# Substitutions in an antibody Fv against an Actinomycetota polyketide cyclase

Target, polyketide cyclase: MDRCISAFVTIVTAVALAEMPGDARKEDRNMVETAGTTSIDIKVSSDAVYAILTDLTRISELSPECYKAEWEDDSAGPAVGATFRGYNQNGGQKWDMGCVVVAADPGKEWAFEVPADDGRGTTWRYEIESTDNGCRVTESFDAPILDGEFFQKMNRHKLLLENIDRTLLNLKAVAEA

Starting Fv, numbered sequentially along each chain: VH: EVQLVESGGGLVQPKGSLKLSCAASGFTFSIYFMNWVRQAPGKGLEWVARILRKKYDYVTYYADSVKDRFTISRDDSQSMLYLQMNNLKTEDTAMYYCVRGSFFYWGQGTSVTVSS VL: DIQMTQSPASLSASVGETVTITCRASGNINFFLAWFQQKQGKSPQLLVYNANYLEDGVPSRFSGSGSGTQYSLKINSLQPEDFGSYYCQHSYSARPTFGGGTKLEIK

Structure prediction before any mutation:
Amino acid sequence: MDRCISAFVTIVTAVALAEMPGDARKEDRNMVETAGTTSIDIKVSSDAVYAILTDLTRISELSPECYKAEWEDDSAGPAVGATFRGYNQNGGQKWDMGCVVVAADPGKEWAFEVPADDGRGTTWRYEIESTDNGCRVTESFDAPILDGEFFQKMNRHKLLLENIDRTLLNLKAVAEA
Amino acid sequence: EVQLVESGGGLVQPKGSLKLSCAASGFTFSIYFMNWVRQAPGKGLEWVARILRKKYDYVTYYADSVKDRFTISRDDSQSMLYLQMNNLKTEDTAMYYCVRGSFFYWGQGTSVTVSS
Amino acid sequence: DIQMTQSPASLSASVGETVTITCRASGNINFFLAWFQQKQGKSPQLLVYNANYLEDGVPSRFSGSGSGTQYSLKINSLQPEDFGSYYCQHSYSARPTFGGGTKLEIK
């Protein structure tokens, strides 16, 4: 059973790896990747999806690993600079992580970061675009200071790809209910 | 097979300079973080410096003990890692290891002695 | 920076015994913990990554455990080839650090 290391660092698949002439094999690039993205179409408004994403009391309906999230101190909801703590569980292990909101643009963007000393912490981002029949939600992540080989040895990249596909499917189900 | 071969160590006087090299082979060098780790005689391991891959702008990190004196750099086209060491002190005397980002693979080391 | 406090600094044990080495981090490292073995005159070799995953080729008598700030390496049924030094190391941040080491001597 895979052990999760980061709260809310449930990270999504990238198909960003293209074959590169003369430098890196596709298999080598997959071993070191710590970034990813995925998208889904949802048949409700972008504002409704944003409201669900930013309601931390609903995180357990969305995330396979995060069973609780709560605003810290006197932070007052989804605003840039607000802090919250995510509580995660996988395979009998529990851990928690502090996060800082880095984008909170209603109906357009929701993003947060697990802080690092140099400001290059792991970032989770939801981008929401209105469509004729609702919206398209893109979830992405980038973990610039985490070692990709270590990440891949744990099968963590694959697991996170699967988890965020599930997260977006759950979001769709909740939103369209 | 992954290979990391350090060179450039030797005897140097205090306040002197030395540049270490590490030739990498058997893997796609350009997509890994790289480190230098040192070990003073009879002492434990000390991480010295790290350099990220091109995707992350080759950002560098240093241990406080070497910051502003040492510079880590890389040449992805030649699969080479470097450590420029300036203003050397006797406490910099150590075996210096070239280490791949995950610490799964270590070179054999090159010895640096800083002595009057 | 997160500091690693490793104990004991040295340890003697007989073949067949079970030993435990511990590491404490000055802050939560969320399983970003590795264990290394270094035999005299050789480079360190990775034994355990992410607190409790064994590197390929490492005998199953080695095991890692722990969470948060407290981690352990256990060696069951100690063998002559296990003699050497052991180091813990966190990789939770961009600036990894090592514990002070444990010298294991086999009688």
């Amino acid at each position: 059973m895979d052990r999760c290391i980061s709260a809310f660092v449930t990270i999504v698949t990238a198909v960003a790896l293209a074959e590169m002439p003369g430098d890196a094999r596709k298999e080598d690039r997959n071993m070191v990747e710590t970034a990813g993205t995925t998208s889904i179409d949802i048949k409700v408004s972008s504002d409704a999806v944003y409201a669900i994403l930013t309601d931390l009391t609903r995180i357990s309906e969305l995330s396979p690993e995060c069973y609780k999230a709560e605003w810290e101190d006197d932070s007052a909801g989804p605003a840039v600079g607000a802090t919250f703590r995510g509580y995660n569980q996988n395979g009998g292990q529990k851990w928690d992580m502090g996060c800082v909101v880095v984008a909170a643009d209603p109906g357009k963007e929701w993003a947060f970061e697990v802080p690092a000393d140099d400001g290059r912490g792991t970032t989770w981002r939801y981008e929401i675009e209105s469509t004729d029949n609702g919206c398209r939600v893109t979830e992405s992540f980038d973990a610039p200071i985490l070692d990709g080989e270590f990440f891949q040895k744990m099968n963590r990249h694959k697991l996170l790809l699967e988890n965020i596909d599930r997260t977006l499917l759950n979001l769709k189900a909740v939103a369209e209910a | 097979e992954v290979q990391l071969v350090e060179s450039g160590g030797g005897l140097v006087q205090p306040k002197g300079s030395l540049k270490l090299s590490c030739a990498a082979s058997g893997f796609t060098f350009s997509i890994y973080f790289m480190n230098w780790v040192r070990q003073a005689p009879g002492k434990g391991l000390e991480w010295v410096a790290r350099i990220l891959r091109k995707k992350y702008d080759y950002v560098t990190y240093y241990a406080d003990s070497v910051k502003d004196r040492f510079t880590i750099s890389r040449d992805d086209s030649q699969s080479m890692l470097y450590l420029q060491m300036n203003n050397l002190k006797t406490e910099d005397t150590a075996m210096y290891y070239c280490v791949r980002g995950s610490f799964f693979y270590w070179g054999q080391g090159t010895s640096v002695t800083v002595s009057s | 920076d997160i500091q690693m406090t490793q104990s004991p600094a040295s340890l003697s044990a007989s073949v067949g015994e079970t030993v435990t080495i511990t590491c404490r981090a000055s802050g939560n490292i969320n399983f970003f913990l590795a264990w290394f073995q270094q035999k005299q005159g050789k480079s360190p070799q990775l034994l355990v990554y992410n607190a409790n995953y064994l590197e390929d080729g490492v005998p199953s008598r080695f095991s890692g455990s722990g969470s948060g700030t407290q981690y352990s390496l256990k060696i069951n049924s100690l063998q002559p080839e296990d003699f050497g030094s052991y180091y813990c190391q966190h990789s939770y941040s961009a600036r990894p650090t090592f514990g002070g080491g444990t010298k294991l001597e086999i009688k």

All structures and binding outcomes here come from computation, not from experiment.

## CDR-H1 and the light-chain aromatics

Mutant 1 combines heavy-chain p.Tyr32Trp with light-chain p.Phe32Gly and p.Asp56Ile. The tyrosine rests on target Val32 and Glu149, the phenylalanine on Ile5 and Leu146, and the aspartate pairs with Lys153. The result is a large predicted loss, with no reliable pose. Removing both a ring and a salt bridge may be responsible.

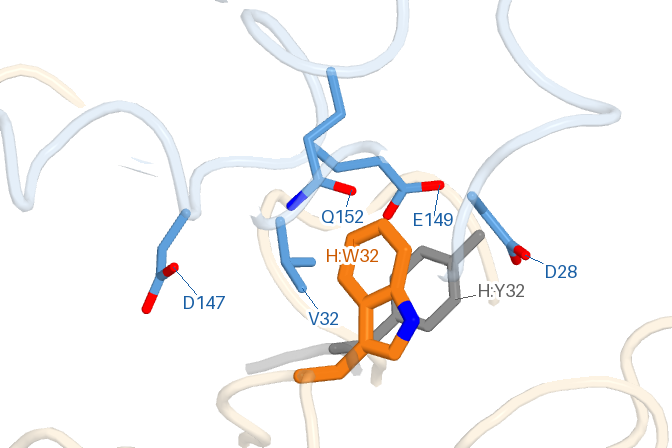
Heavy-chain p.Tyr32Trp near target Val32 and Glu149, with the old side chain gray, the new one orange and target residues blue. Dashes in these pictures mark polar contacts in a single prediction; some don't hold up in repeat predictions, and the text doesn't count them.

Mutant 2 carries heavy-chain p.Ile31Gln and p.Phe33Leu. Ile31 lies against target Asp28, Arg29 and Val32, and Phe33 covers Ile145 to Asp147. A large predicted loss follows, and the binding mode is uncertain. Leucine may give up the ring's packing without offering hydrogen bonds in return.

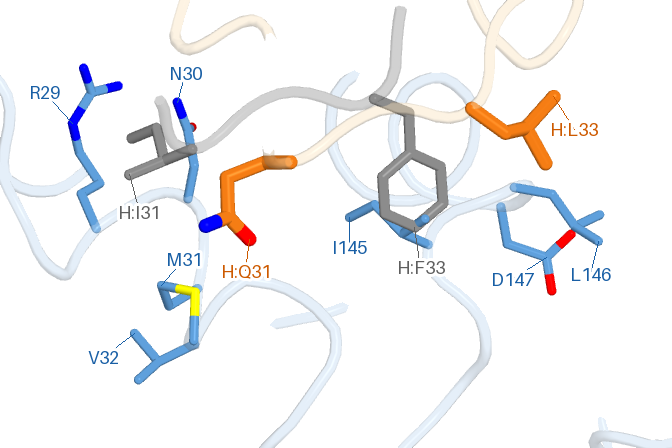
Heavy-chain p.Ile31Gln and p.Phe33Leu beside target Arg29, Val32 and Ile145 to Asp147.

In mutant 3, light-chain p.Phe32Tyr and p.Tyr92Phe alter rings that touch target Ile5 and Leu146, and Met97, respectively. This predicted gain becomes the baseline. Tyr32 still meets Leu146 and Phe92 still meets Met97, so the contacts do not explain the improvement.

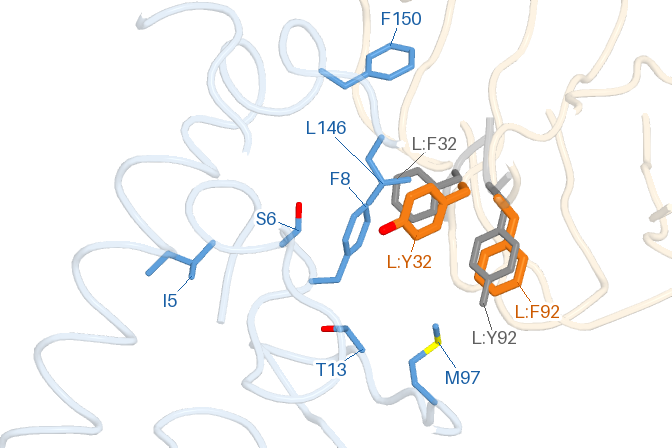
Light-chain p.Phe32Tyr and p.Tyr92Phe with target Ile5, Met97 and Leu146.

## Around the target's Glu149–Met154 surface

Mutant 4 introduces heavy-chain p.Arg50Trp, p.Ser102Tyr and p.Phe104Asp. Arg50 grazes target Ile145, Ser102 hydrogen-bonds to Asp147 and Glu149, and Phe104 lies across Glu149, Phe150 and Lys153. The predicted loss is large, leaving no dependable pose. Tyrosine may crowd the serine's site, while aspartate puts negative charge beside Glu149.

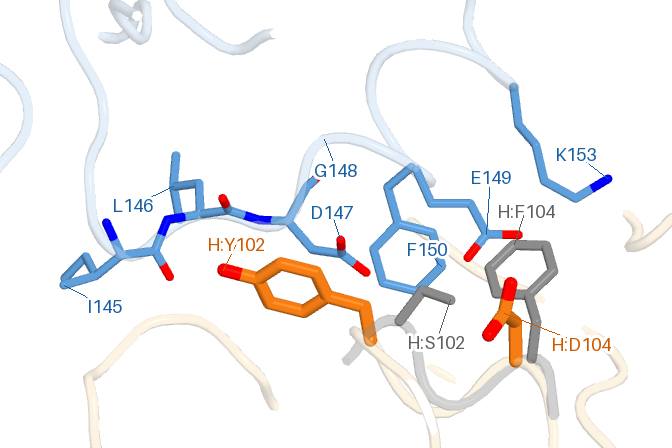
Heavy-chain p.Ser102Tyr and p.Phe104Asp, overlaid on the baseline pose near target Asp147, Glu149, Phe150 and Lys153.

Mutant 5 has heavy-chain p.Lys55Thr, p.Ser102Asp and p.Tyr105Leu. Besides the serine's bonds, these affect only marginal contacts: Lys55 with target Glu33 and Ala35, and Tyr105 with Glu149. It too gives a large predicted loss and cannot be placed confidently. Repulsion from target Asp147 and Glu149 is a plausible cause.

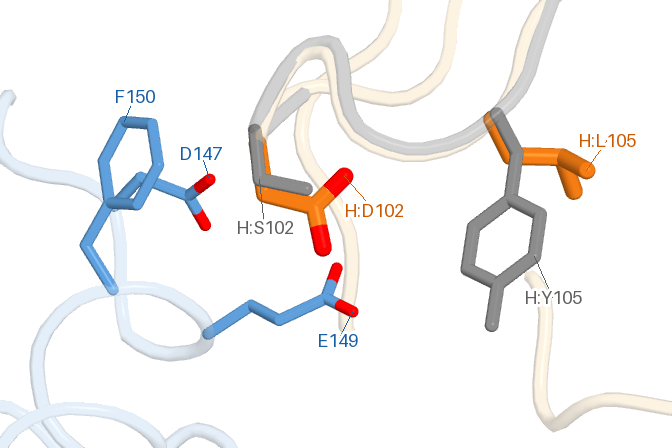
Heavy-chain p.Ser102Asp and p.Tyr105Leu, overlaid on the baseline pose near target Asp147 and Glu149.

Heavy-chain p.Val59Asp and light-chain p.Asn50Phe make up mutant 6, replacing residues that touch target Arg120 and Met154, respectively. The pair brings a large predicted loss and an unresolved pose. The space beside Met154 may not suit a ring.

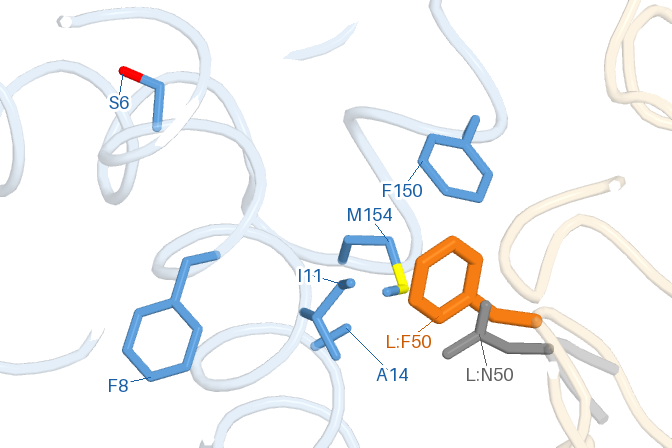
Light-chain p.Asn50Phe near target Phe150 and Met154.

## The target's Pro144–Asp147 loop and the interface rim

Mutant 7 joins heavy-chain p.Phe33Asn and p.Phe104Trp to light-chain p.Asn30Ser. Phe33 contacts target Ile145 and Leu146, Phe104 spans Glu149, Phe150 and Lys153, and Asn30 touches Met97. A predicted gain makes this the new baseline.

Asn33 hydrogen-bonds to the target backbone at Pro144 and Ile145, Trp104 keeps the phenylalanine's partners, and Ser30 adds a bond to the Asp96 backbone. The pose shifts, bringing heavy-chain Leu52 onto Ile145 and Arg53 into bonds with Thr34 and Ala143, while heavy-chain Tyr61 and Ser102 lose their bonds to Asp118 and Glu149. Small polar residues probably suit the exposed backbone, although no substitution is tested alone.

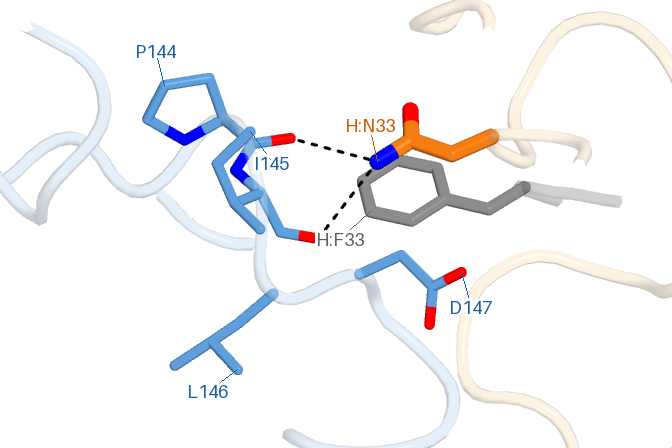
Heavy-chain p.Phe33Asn against target Pro144 to Asp147.

Mutant 8 carries light-chain p.Asn52Phe and p.Ser93Tyr. Asn52 only brushes target Gln93, as Ser93 does Asp117 and Ile145. Predicted binding is essentially unchanged, and the baseline stays. Tyr93 settles on target Pro115 and Asp117, while Phe52 scarcely reaches Ile5. In a shifted pose, light-chain Tyr32 gains a hydrogen bond to Arg156 but Ser30 loses its bond to Asp96, perhaps an even trade.

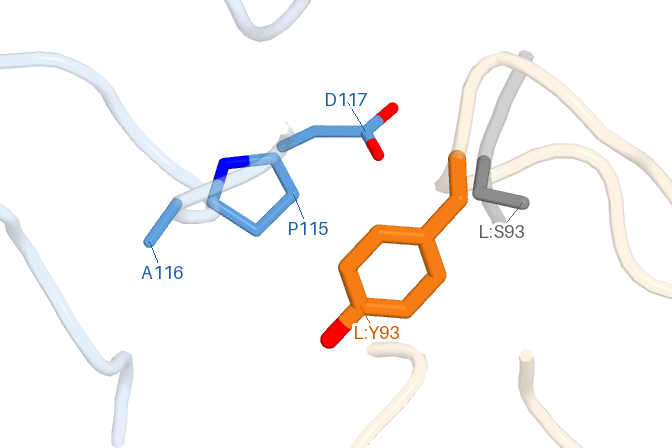
Light-chain p.Ser93Tyr beside target Pro115 and Asp117.

Mutant 9 combines heavy-chain p.Thr28Glu with light-chain p.Ala51Arg and p.Tyr53Asp. Thr28 touches target Asp23, Ala51 has no stable partner, and Tyr53 leans on Met154. The outcome is a predicted loss. Glu28 forms a salt bridge with target Arg29, but Arg51 finds no steady partner and Asp53 hardly reaches Met154. The lost aromatic packing may outweigh the new charge pair.

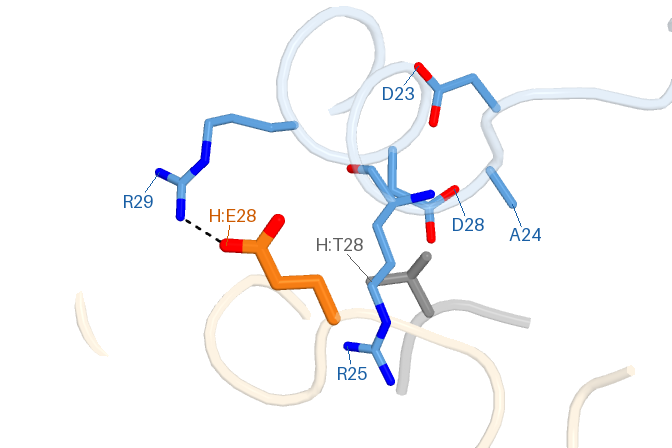
Heavy-chain p.Thr28Glu near target Asp23 and Arg29.

In mutant 10, the substitutions are heavy-chain p.Arg53Pro and p.Tyr105Val. Arg53 hydrogen-bonds to target Thr34 and the backbone of Ala143 and Pro144, and Tyr105 rests on Glu149. A large predicted loss results, without a credible pose. Proline cannot donate those bonds and may distort the loop.

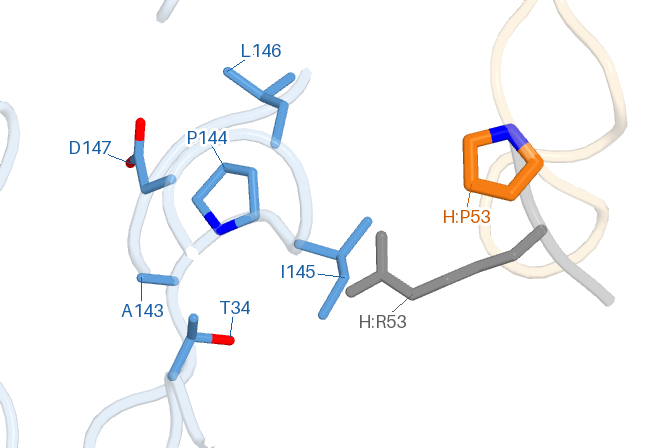
Heavy-chain p.Arg53Pro near target Thr34, Ala143 and Pro144.

Mutant 11 contains heavy-chain p.Asn33Arg and light-chain p.Tyr53Leu and p.Ala94Val. Asn33 bonds to the target's Pro144–Ile145 backbone, Tyr53 covers Met154, and Ala94 contacts Arg120 and Ile145. The predicted loss is large and the placement unreliable. Arginine may be too long for the asparagine's site, and valine could add crowding at Ile145.

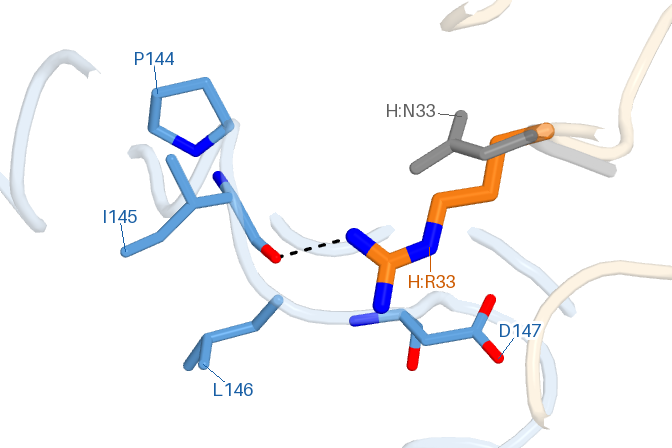
Heavy-chain p.Asn33Arg beside target Pro144 and Ile145.

## CDR-L3 and the CDR-H1 and CDR-H2 edges

Mutant 12 pairs heavy-chain p.Tyr32Asp with light-chain p.Phe92Ile, replacing rings that lie on target Val32 and Pro115, respectively. Here too the predicted loss is large, and no convincing pose emerges. Either ring may be needed, and the aspartate could repel nearby target acids.

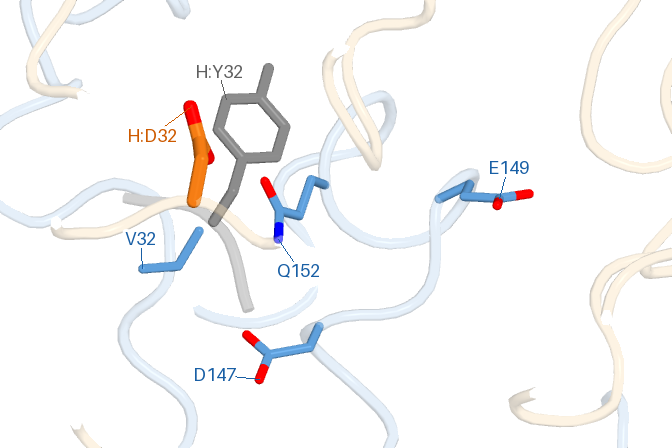
Heavy-chain p.Tyr32Asp near target Val32, Asp147 and Glu149.

Mutant 13 couples heavy-chain p.Ile31Asn with light-chain p.Ser93Tyr. Ile31 touches target Met20 and Val32, while Ser93 skims Asp117 and Ile145. The mutant shows a predicted gain and replaces the baseline. Asn31 has no lasting contact, Tyr93 lies on target Pro115 and Asp117, and light-chain Tyr32 and Phe92 pick up Arg156 and Val114. Unlike in mutant 8, the Ser30 bond to target Asp96 survives, which may let the added packing count, though Asn31 could also contribute.

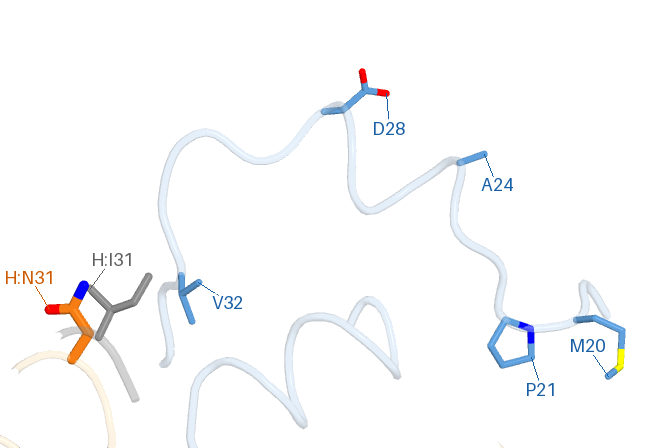
Heavy-chain p.Ile31Asn near target Met20 and Val32.

Mutant 14 carries heavy-chain p.Tyr56Trp and light-chain p.Asn50Tyr. Tyr56 hydrogen-bonds to target Asp142 and lies along Asp142 to Pro144, and Asn50 touches Phe150 and Met154. These produce a large predicted loss. Trp56 instead bonds to target Asp147 and contacts Arg120 and Pro144, while Tyr50 keeps only Phe150. Despite some new heavy-chain contacts, light-chain Asn28 and Ser30 lose their bonds to target Asp96, suggesting that the bulkier rings disturb the fit.

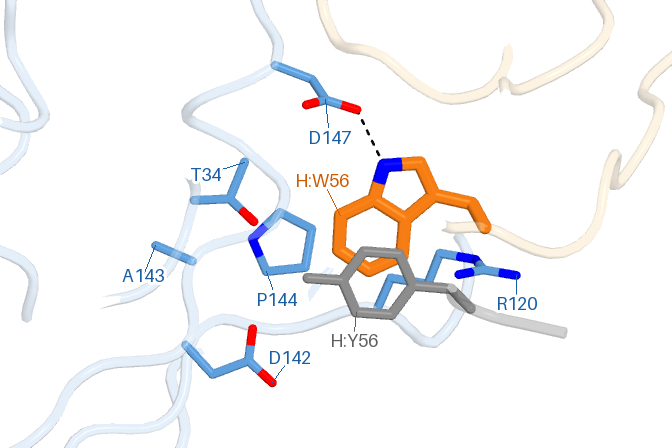
Heavy-chain p.Tyr56Trp among target Arg120, Asp142, Pro144 and Asp147.

## The whole interface

Mutant 13 is the best design, a large predicted gain over the start with a confidently modelled interface. It retains heavy-chain p.Ile31Asn, p.Phe33Asn and p.Phe104Trp, and light-chain p.Asn30Ser, p.Phe32Tyr, p.Tyr92Phe and p.Ser93Tyr.

Its sequence: VH: EVQLVESGGGLVQPKGSLKLSCAASGFTFSNYNMNWVRQAPGKGLEWVARILRKKYDYVTYYADSVKDRFTISRDDSQSMLYLQMNNLKTEDTAMYYCVRGSFWYWGQGTSVTVSS VL: DIQMTQSPASLSASVGETVTITCRASGNISFYLAWFQQKQGKSPQLLVYNANYLEDGVPSRFSGSGSGTQYSLKINSLQPEDFGSYYCQHSFYARPTFGGGTKLEIK

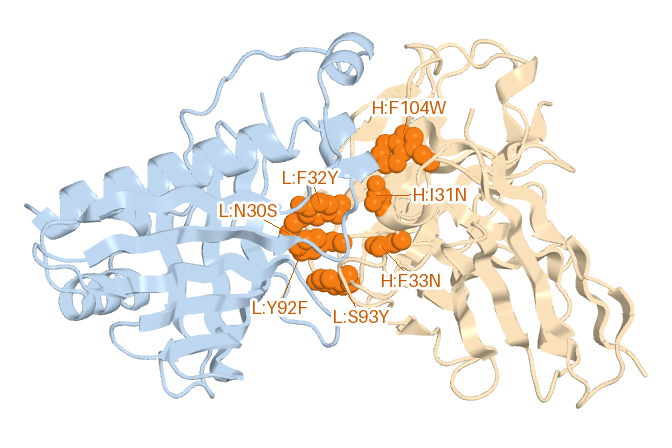
The final complex, with the target pale blue, the binder pale orange and side chains differing from the start as orange spheres.

The predictions favor hydrogen-bond donors along the target's Asp142–Asp147 stretch: heavy-chain Asn33, Arg53, Tyr56 and Ser102. Light-chain Asn28 and Ser30 serve likewise at target Asp96. Aromatic rings suit the broader surfaces, with heavy-chain Trp104 over target Phe150 and light-chain Tyr32 on Leu146, Tyr53 on Met154, and Phe92 and Tyr93 around Pro115. Complementary charges complete the interface: heavy-chain Arg100 with target Glu149, and light-chain Glu55 and Asp56 with Lys153.

Because substitutions are always tested in groups, the cautions are inferences. The predictions disfavor acids near target Asp147 and Glu149, rings at light-chain position 50, bulk at heavy-chain position 102, and giving up aromatic packing without a compensating bond.